# Fitting a helical minibinder to ComGF

The starting design is an 86-residue minibinder that rests its third and fourth helices against strands and loops of competence protein ComGF from Thermoactinomycetaceae. Nothing here is measured: every structure and every effect is a prediction.

Target sequence: MVIIIPAVMNLYLSMERDLKKIVGKQHLQGEAAAWMTDFRDEVKSGRHFRLTEEGWLLFERSSGDTVRYSHDRRRLVRSVRRAGEKRFKGRTVMAHNVYIVTFATDREGVFVDIGLQNWHSDVSYQTYIRGRAP

Starting binder: NEVEERLLRALESFLLEREGVSVEELERAAEGLSGDRSLAIVYEVYLREARQAARQVDPDESPEEIRRLAAALGRRILRKYRAAQQ

From binder helix 3, Glu49 lies against target Ile100, and Gln52 hydrogen-bonds to the backbone of target Val101. Binder Gln56 touches target His71 and hydrogen-bonds to the target backbone at Arg73 and Arg74.

Along binder helix 4, Glu65 and Arg68 meet target Trp119, while Leu69 and Ala72 cover target Tyr99. Binder Arg75 forms a salt bridge with target Asp122, as binder Arg76 and Lys80 do with target Asp113.

Every edit is made to the best binder so far, called the template.

## 1. E49D

Problem: What does E49D, a shorter acid in helix 3, do?

Solution: Predicted affinity decreases, so the template stays. Like the glutamate, Asp49 touches target Ile100, and binder Glu61 gains a salt bridge to target Arg74. These contacts do not explain the loss.

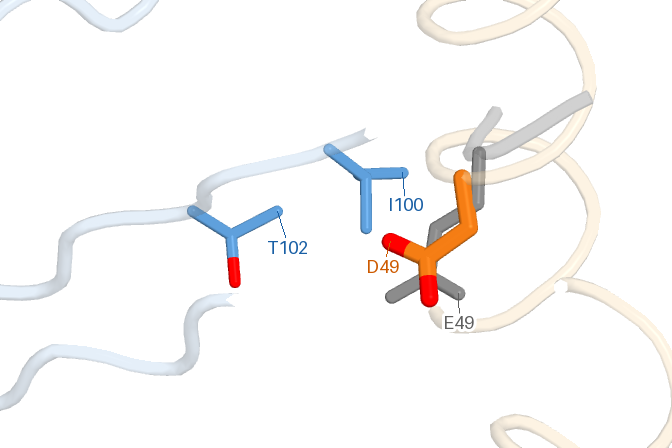
E49D beside target Ile100 and Thr102, with the old side chain gray, the new one orange and target residues blue. Dashes in these pictures mark polar contacts in a single prediction; the text counts only contacts that most of the models share.

## 2. A53G

Problem: How does A53G, which removes a methyl group from helix 3, fare?

Solution: The design is predicted to bind far more weakly and is dropped. Ala53 only grazes target Tyr99, yet with glycine the binder cannot be placed reliably. Glycine's flexibility may destabilize the helix.

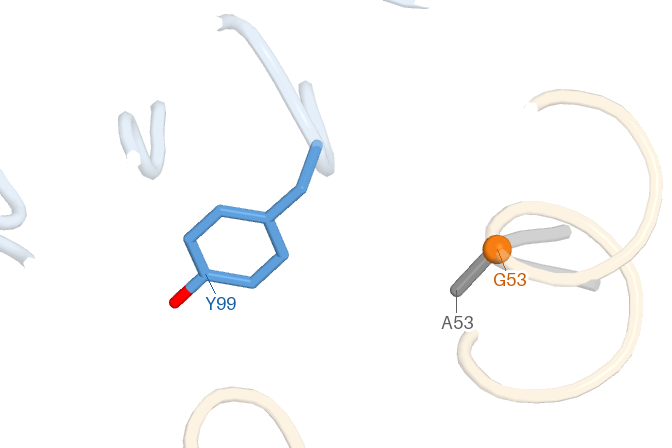
A53G beside target Tyr99.

## 3. E49R+L73A

Problem: What follows from E49R+L73A, a charge reversal in helix 3 and a truncation in helix 4?

Solution: The modelled interface deteriorates sharply, and neither edit is kept. In the template, Glu49 rests on target Ile100 and Leu73 brushes target Tyr99 and Ile100. The new design has no dependable docking position, and either edit could be responsible.

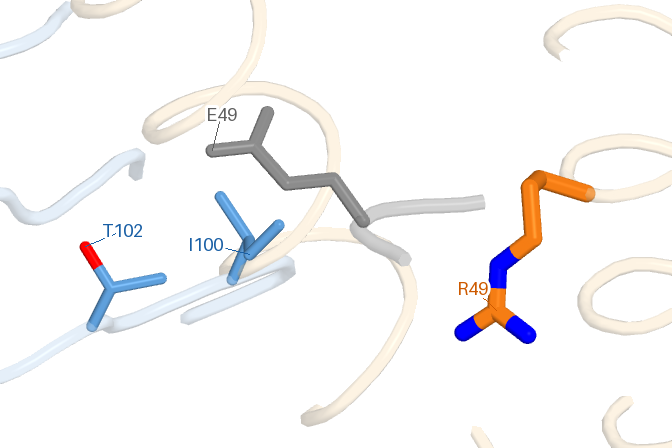
E49R laid onto the earlier design's pose, with target Ile100 and Thr102.

## 4. E49G+L69Y

Problem: E49G+L69Y puts glycine in helix 3 and an aromatic ring in helix 4. What happens?

Solution: Predicted affinity is much lower, so the template stands. The old contacts with target Ile100 and Tyr99 give way to an uncertain arrangement. A loosened helix, a crowded ring or both could be the cause.

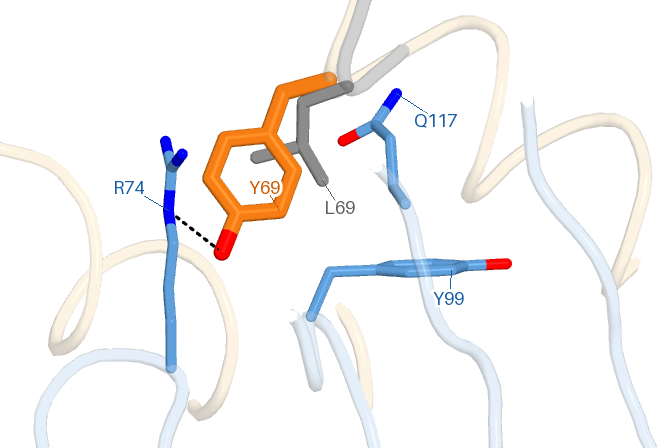
L69Y with target Arg74, Tyr99 and Gln117.

## 5. Q56N

Problem: What is the effect of Q56N, a shorter amide in helix 3?

Solution: Predicted affinity is about the same, and the template keeps Gln56. Asn56 gives up the backbone hydrogen bond to target Arg74 but retains the one to Arg73, while adding a bond to target His71 and packing against Arg73. The exchange appears roughly even.

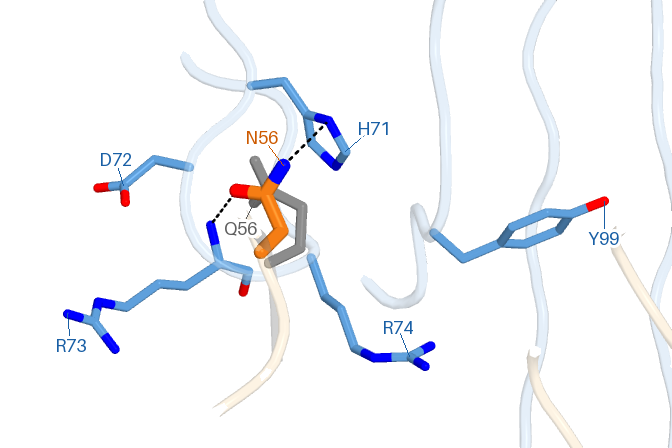
Q56N with target His71, Asp72, Arg73, Arg74 and Tyr99.

## 6. E49I+E65D

Problem: How does E49I+E65D do, with a branched hydrophobe in helix 3 and a shorter acid in helix 4?

Solution: The pair is expected to hurt greatly and is discarded. The glutamates lie against target Ile100 and Trp119, respectively, but their replacements yield no trustworthy complex. The effects of the two edits cannot be separated.

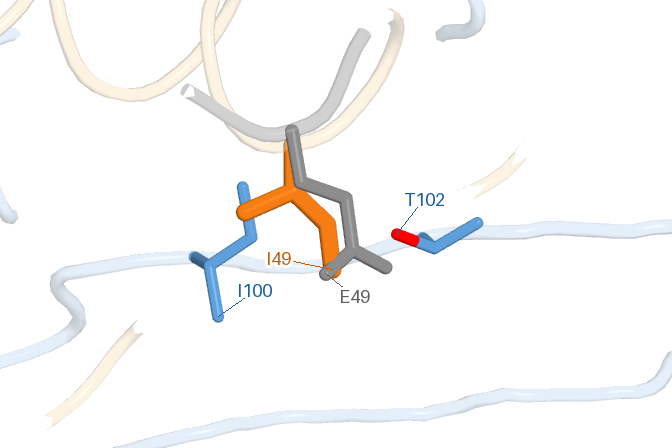
E49I with target Ile100 and Thr102.

## 7. E27R+Q56I

Problem: What comes of E27R+Q56I, a charge reversal in helix 2 and a branched hydrophobe in helix 3?

Solution: Predicted affinity increases, and this design becomes the template. Ile56 loses glutamine's hydrogen bonds but nestles against target His71, Arg73, Arg74 and Tyr99. Aromatic rings and the carbon stems of arginines plausibly suit a nonpolar partner. Binder Arg76 also gains a hydrogen bond to target Ser124. Binder position 27 makes no lasting target contact before or after, but neither edit is tested alone, so the credit belongs to the pair.

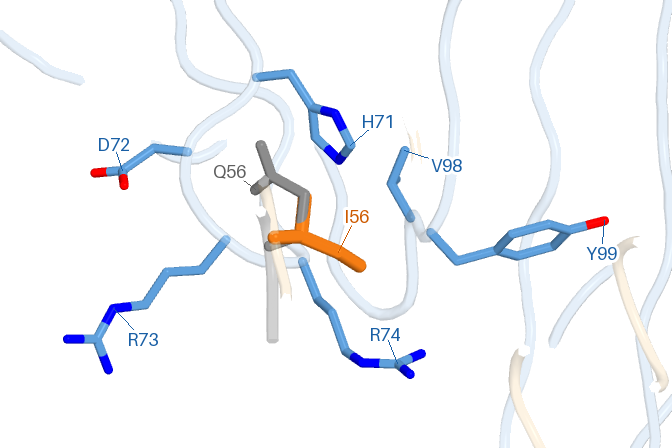
Q56I with target His71, Asp72, Arg73, Arg74, Val98 and Tyr99.

## 8. L16E

Problem: What does L16E, an acid in place of a helix 1 leucine, do?

Solution: The design is predicted to bind more tightly and takes over as the template. Neither side chain stays in touch with the target, so direct contacts do not account for the gain.

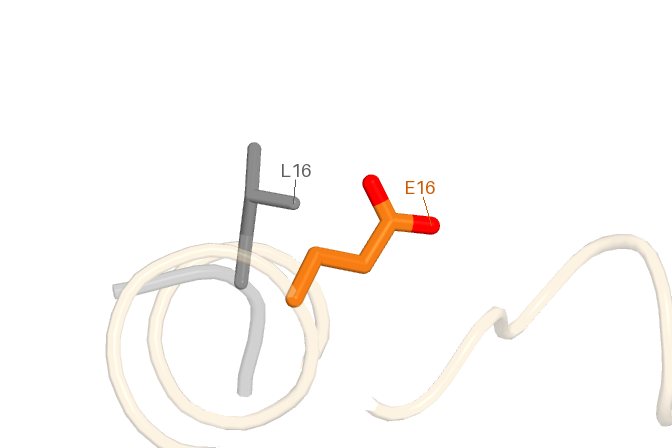
L16E, with no target residue close enough to draw.

## 9. E49Q+I56L

Problem: E49Q+I56L removes a charge and moves a branch point, both in helix 3. How does it fare?

Solution: Predicted affinity decreases steeply, and both edits are dropped. In the template, Glu49 touches target Ile100 near the like-charged target Asp113, while Ile56 fits against target Arg73, Arg74 and Tyr99. The edited binder finds no convincing placement. Any relief of repulsion seems outweighed, though by which edit is unclear.

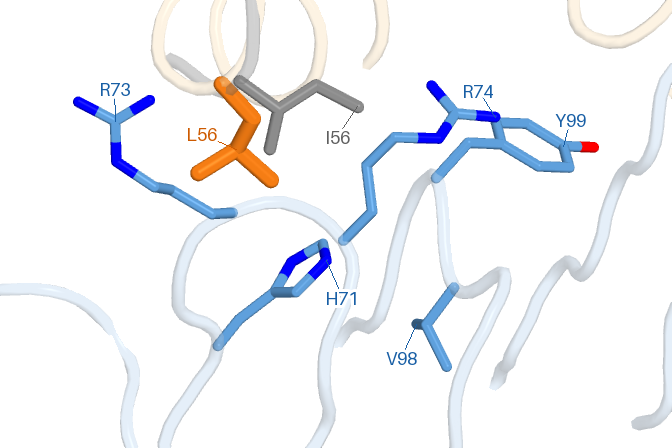
I56L with target His71, Arg73, Arg74, Val98 and Tyr99.

## 10. E65D+A72G

Problem: What happens when E65D+A72G shortens two side chains in helix 4?

Solution: The modelled interface deteriorates greatly, leaving the template unchanged. Binder Glu65, by now salt-bridged to target Arg74, becomes an aspartate that only skims target Trp119. Gly72 makes a backbone hydrogen bond to target Tyr99 but lacks alanine's packing against that residue and target Asp122. Either loss may matter.

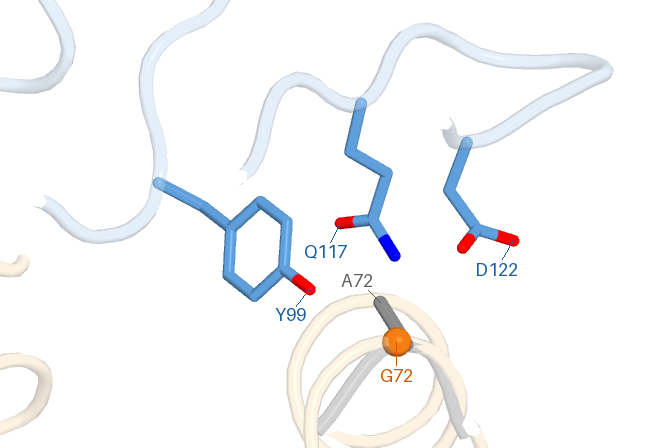
A72G with target Tyr99, Gln117 and Asp122.

## 11. L69F

Problem: How does L69F, an aromatic ring in helix 4, do on its own?

Solution: Predicted affinity is far lower, so Leu69 stays. Leucine sits against target Tyr99, whereas phenylalanine leaves the binder's position unresolved. The ring may be too bulky, which would also fit the earlier tyrosine design.

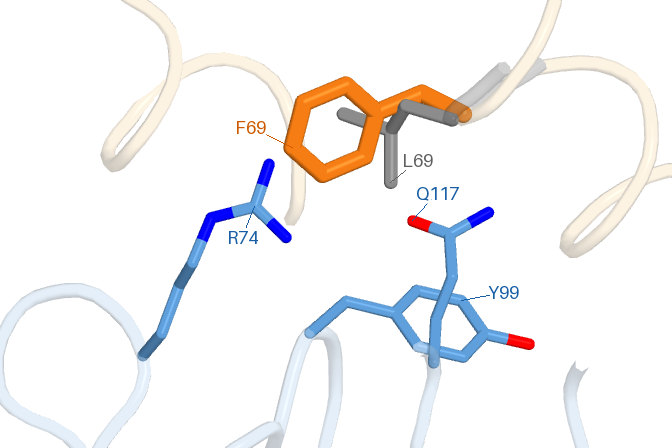
L69F with target Arg74, Tyr99 and Gln117.

## 12. R68E+L69T

Problem: What does R68E+L69T, a charge reversal beside a small polar residue in helix 4, bring?

Solution: This design is predicted to bind much more weakly and is set aside. Although close to the positive target Arg74, binder Arg68 makes hydrogen bonds with target Gln117 and Asn118 and leans on target Trp119. No reliable complex emerges after the edits, perhaps because they disturb those contacts, Leu69's packing with target Tyr99, or both.

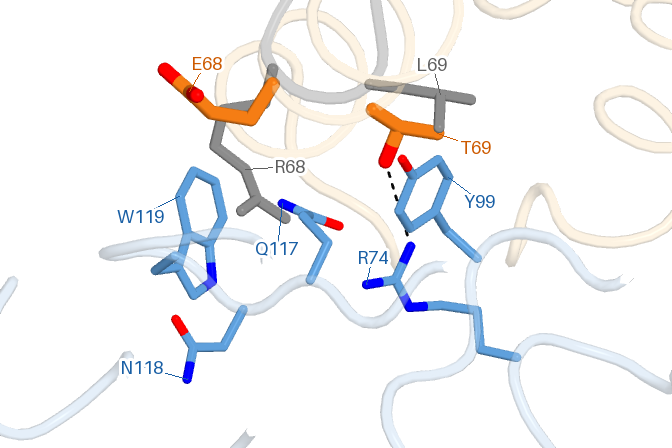
R68E+L69T with target Arg74, Tyr99, Gln117, Asn118 and Trp119.

## 13. L69V

Problem: What about L69V, a smaller hydrophobe in helix 4?

Solution: The edit is expected to hurt badly and is not kept. Val69 only brushes target Arg74, Tyr99 and Gln117, and binder Arg55 loses its hydrogen bond to the backbone of target Glu54. Taken with phenylalanine, this suggests that packing against Tyr99 depends on leucine's particular reach and shape.

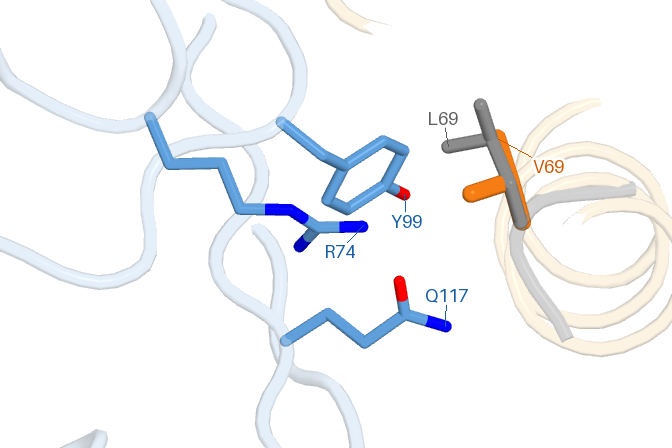
L69V with target Arg74, Tyr99 and Gln117.

## 14. K80Q

Problem: What is the effect of K80Q, which removes a charge late in helix 4?

Solution: Predicted affinity is essentially unchanged, and the template retains Lys80. Gln80 loses the salt bridge to target Asp113 and finds no steady replacement. That bridge seems dispensable, possibly because binder Arg76 pairs with the same aspartate.

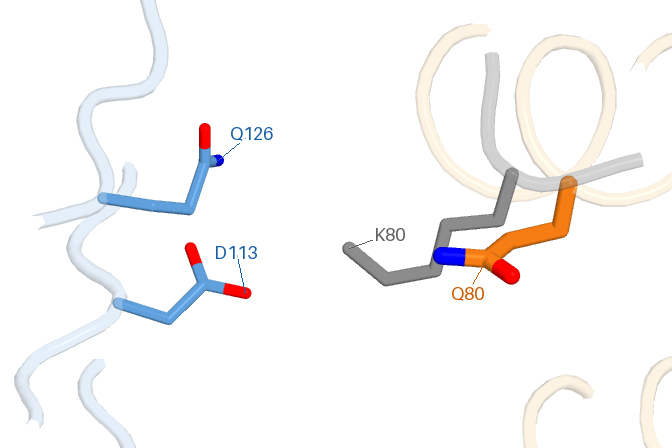
K80Q with target Asp113 and Gln126.

## 15. R76S

Problem: How does R76S, which removes a charge one turn earlier, compare with the template?

Solution: Predicted affinity decreases sharply, so Arg76 remains. The arginine lies along target Tyr99 and Ile100, forms a salt bridge with target Asp113 and hydrogen-bonds to target Ser124. With serine, no credible binding arrangement appears. It is probably too short to replace either the nonpolar stem or the charged tip.

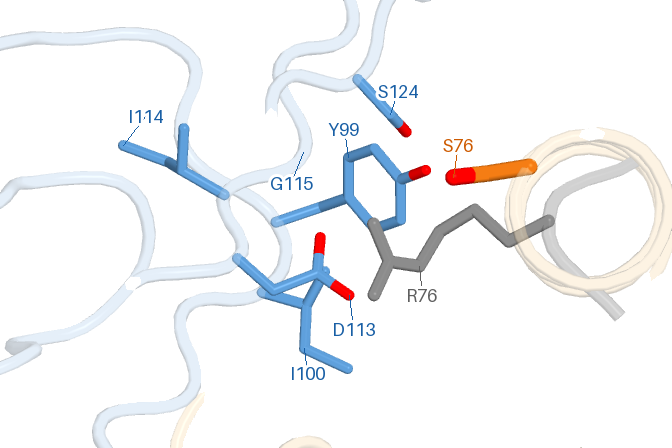
R76S laid onto the earlier design's pose, with target Tyr99, Ile100, Asp113, Ile114, Gly115 and Ser124.

## 16. S34T+Q52L

Problem: What results from S34T+Q52L, an added methyl in a loop and a hydrophobe in helix 3?

Solution: Predicted affinity is higher, and both edits enter the template. Leu52 keeps glutamine's contact with target Ile100 but gives up hydrogen bonds to target Val101 and Thr102. Binder Arg79 also loses its bond to target Ser124, while binder position 34 has no persistent target contact in either form. Leucine may suit the nonpolar Ile100 and cost less to remove from water, but its share of the gain is not isolated.

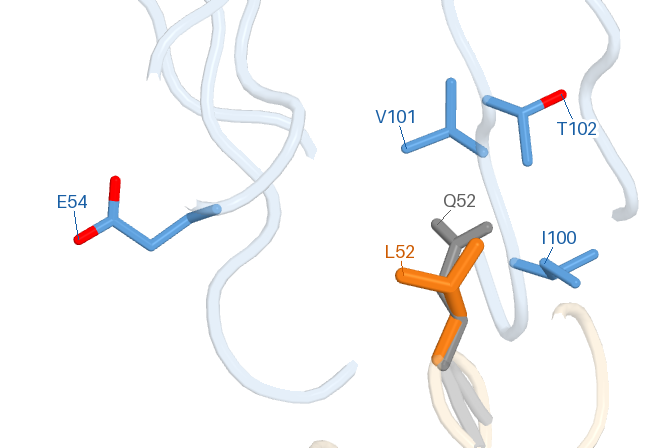
Q52L with target Glu54, Ile100, Val101 and Thr102.

## The resulting binder

The best design carries L16E+E27R+S34T+Q52L+Q56I. It is predicted to bind far more tightly than the starting design, and its interface is modelled with confidence.

Final binder: NEVEERLLRALESFLEEREGVSVEELRRAAEGLTGDRSLAIVYEVYLREARLAARIVDPDESPEEIRRLAAALGRRILRKYRAAQQ

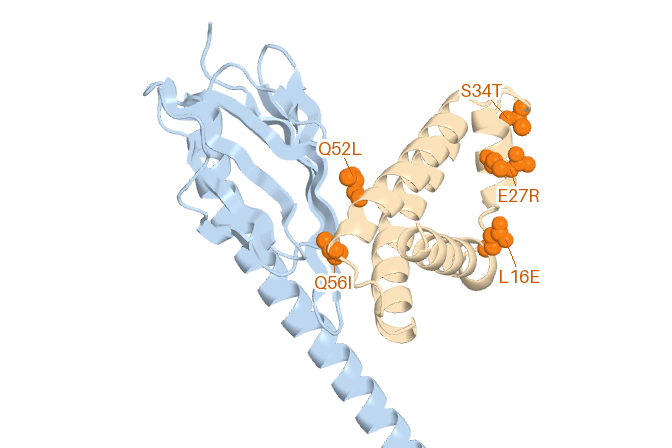
The whole final complex, with the target pale blue, the binder pale orange and side chains that differ from the start as orange spheres.

## What ComGF wants from a binder

The predictions favor closely fitted nonpolar packing around target Tyr99 and Ile100. The clearest preferences on the binder are leucine at 69, alanine over glycine at 53, and arginine at 76, which also reaches target Asp113 and Ser124. Binder Ala72 and Leu73 add to the cover of Tyr99. Isoleucine at 56 and leucine at 52 appear favorable too, though each arrives with a second edit.

Around this core, binder Asp58 pairs with target Arg73, binder Arg75 pairs with target Asp122, and binder Arg68 hydrogen-bonds with target Gln117 and Asn118. Glutamate remains the preferred choice at binder position 49, although only aspartate is compared with it alone. Position 80 tolerates glutamine.

The predictions argue against glycine in the contact helices, an aromatic or smaller side chain at 69, and cutting back the long, charged side chain at 76.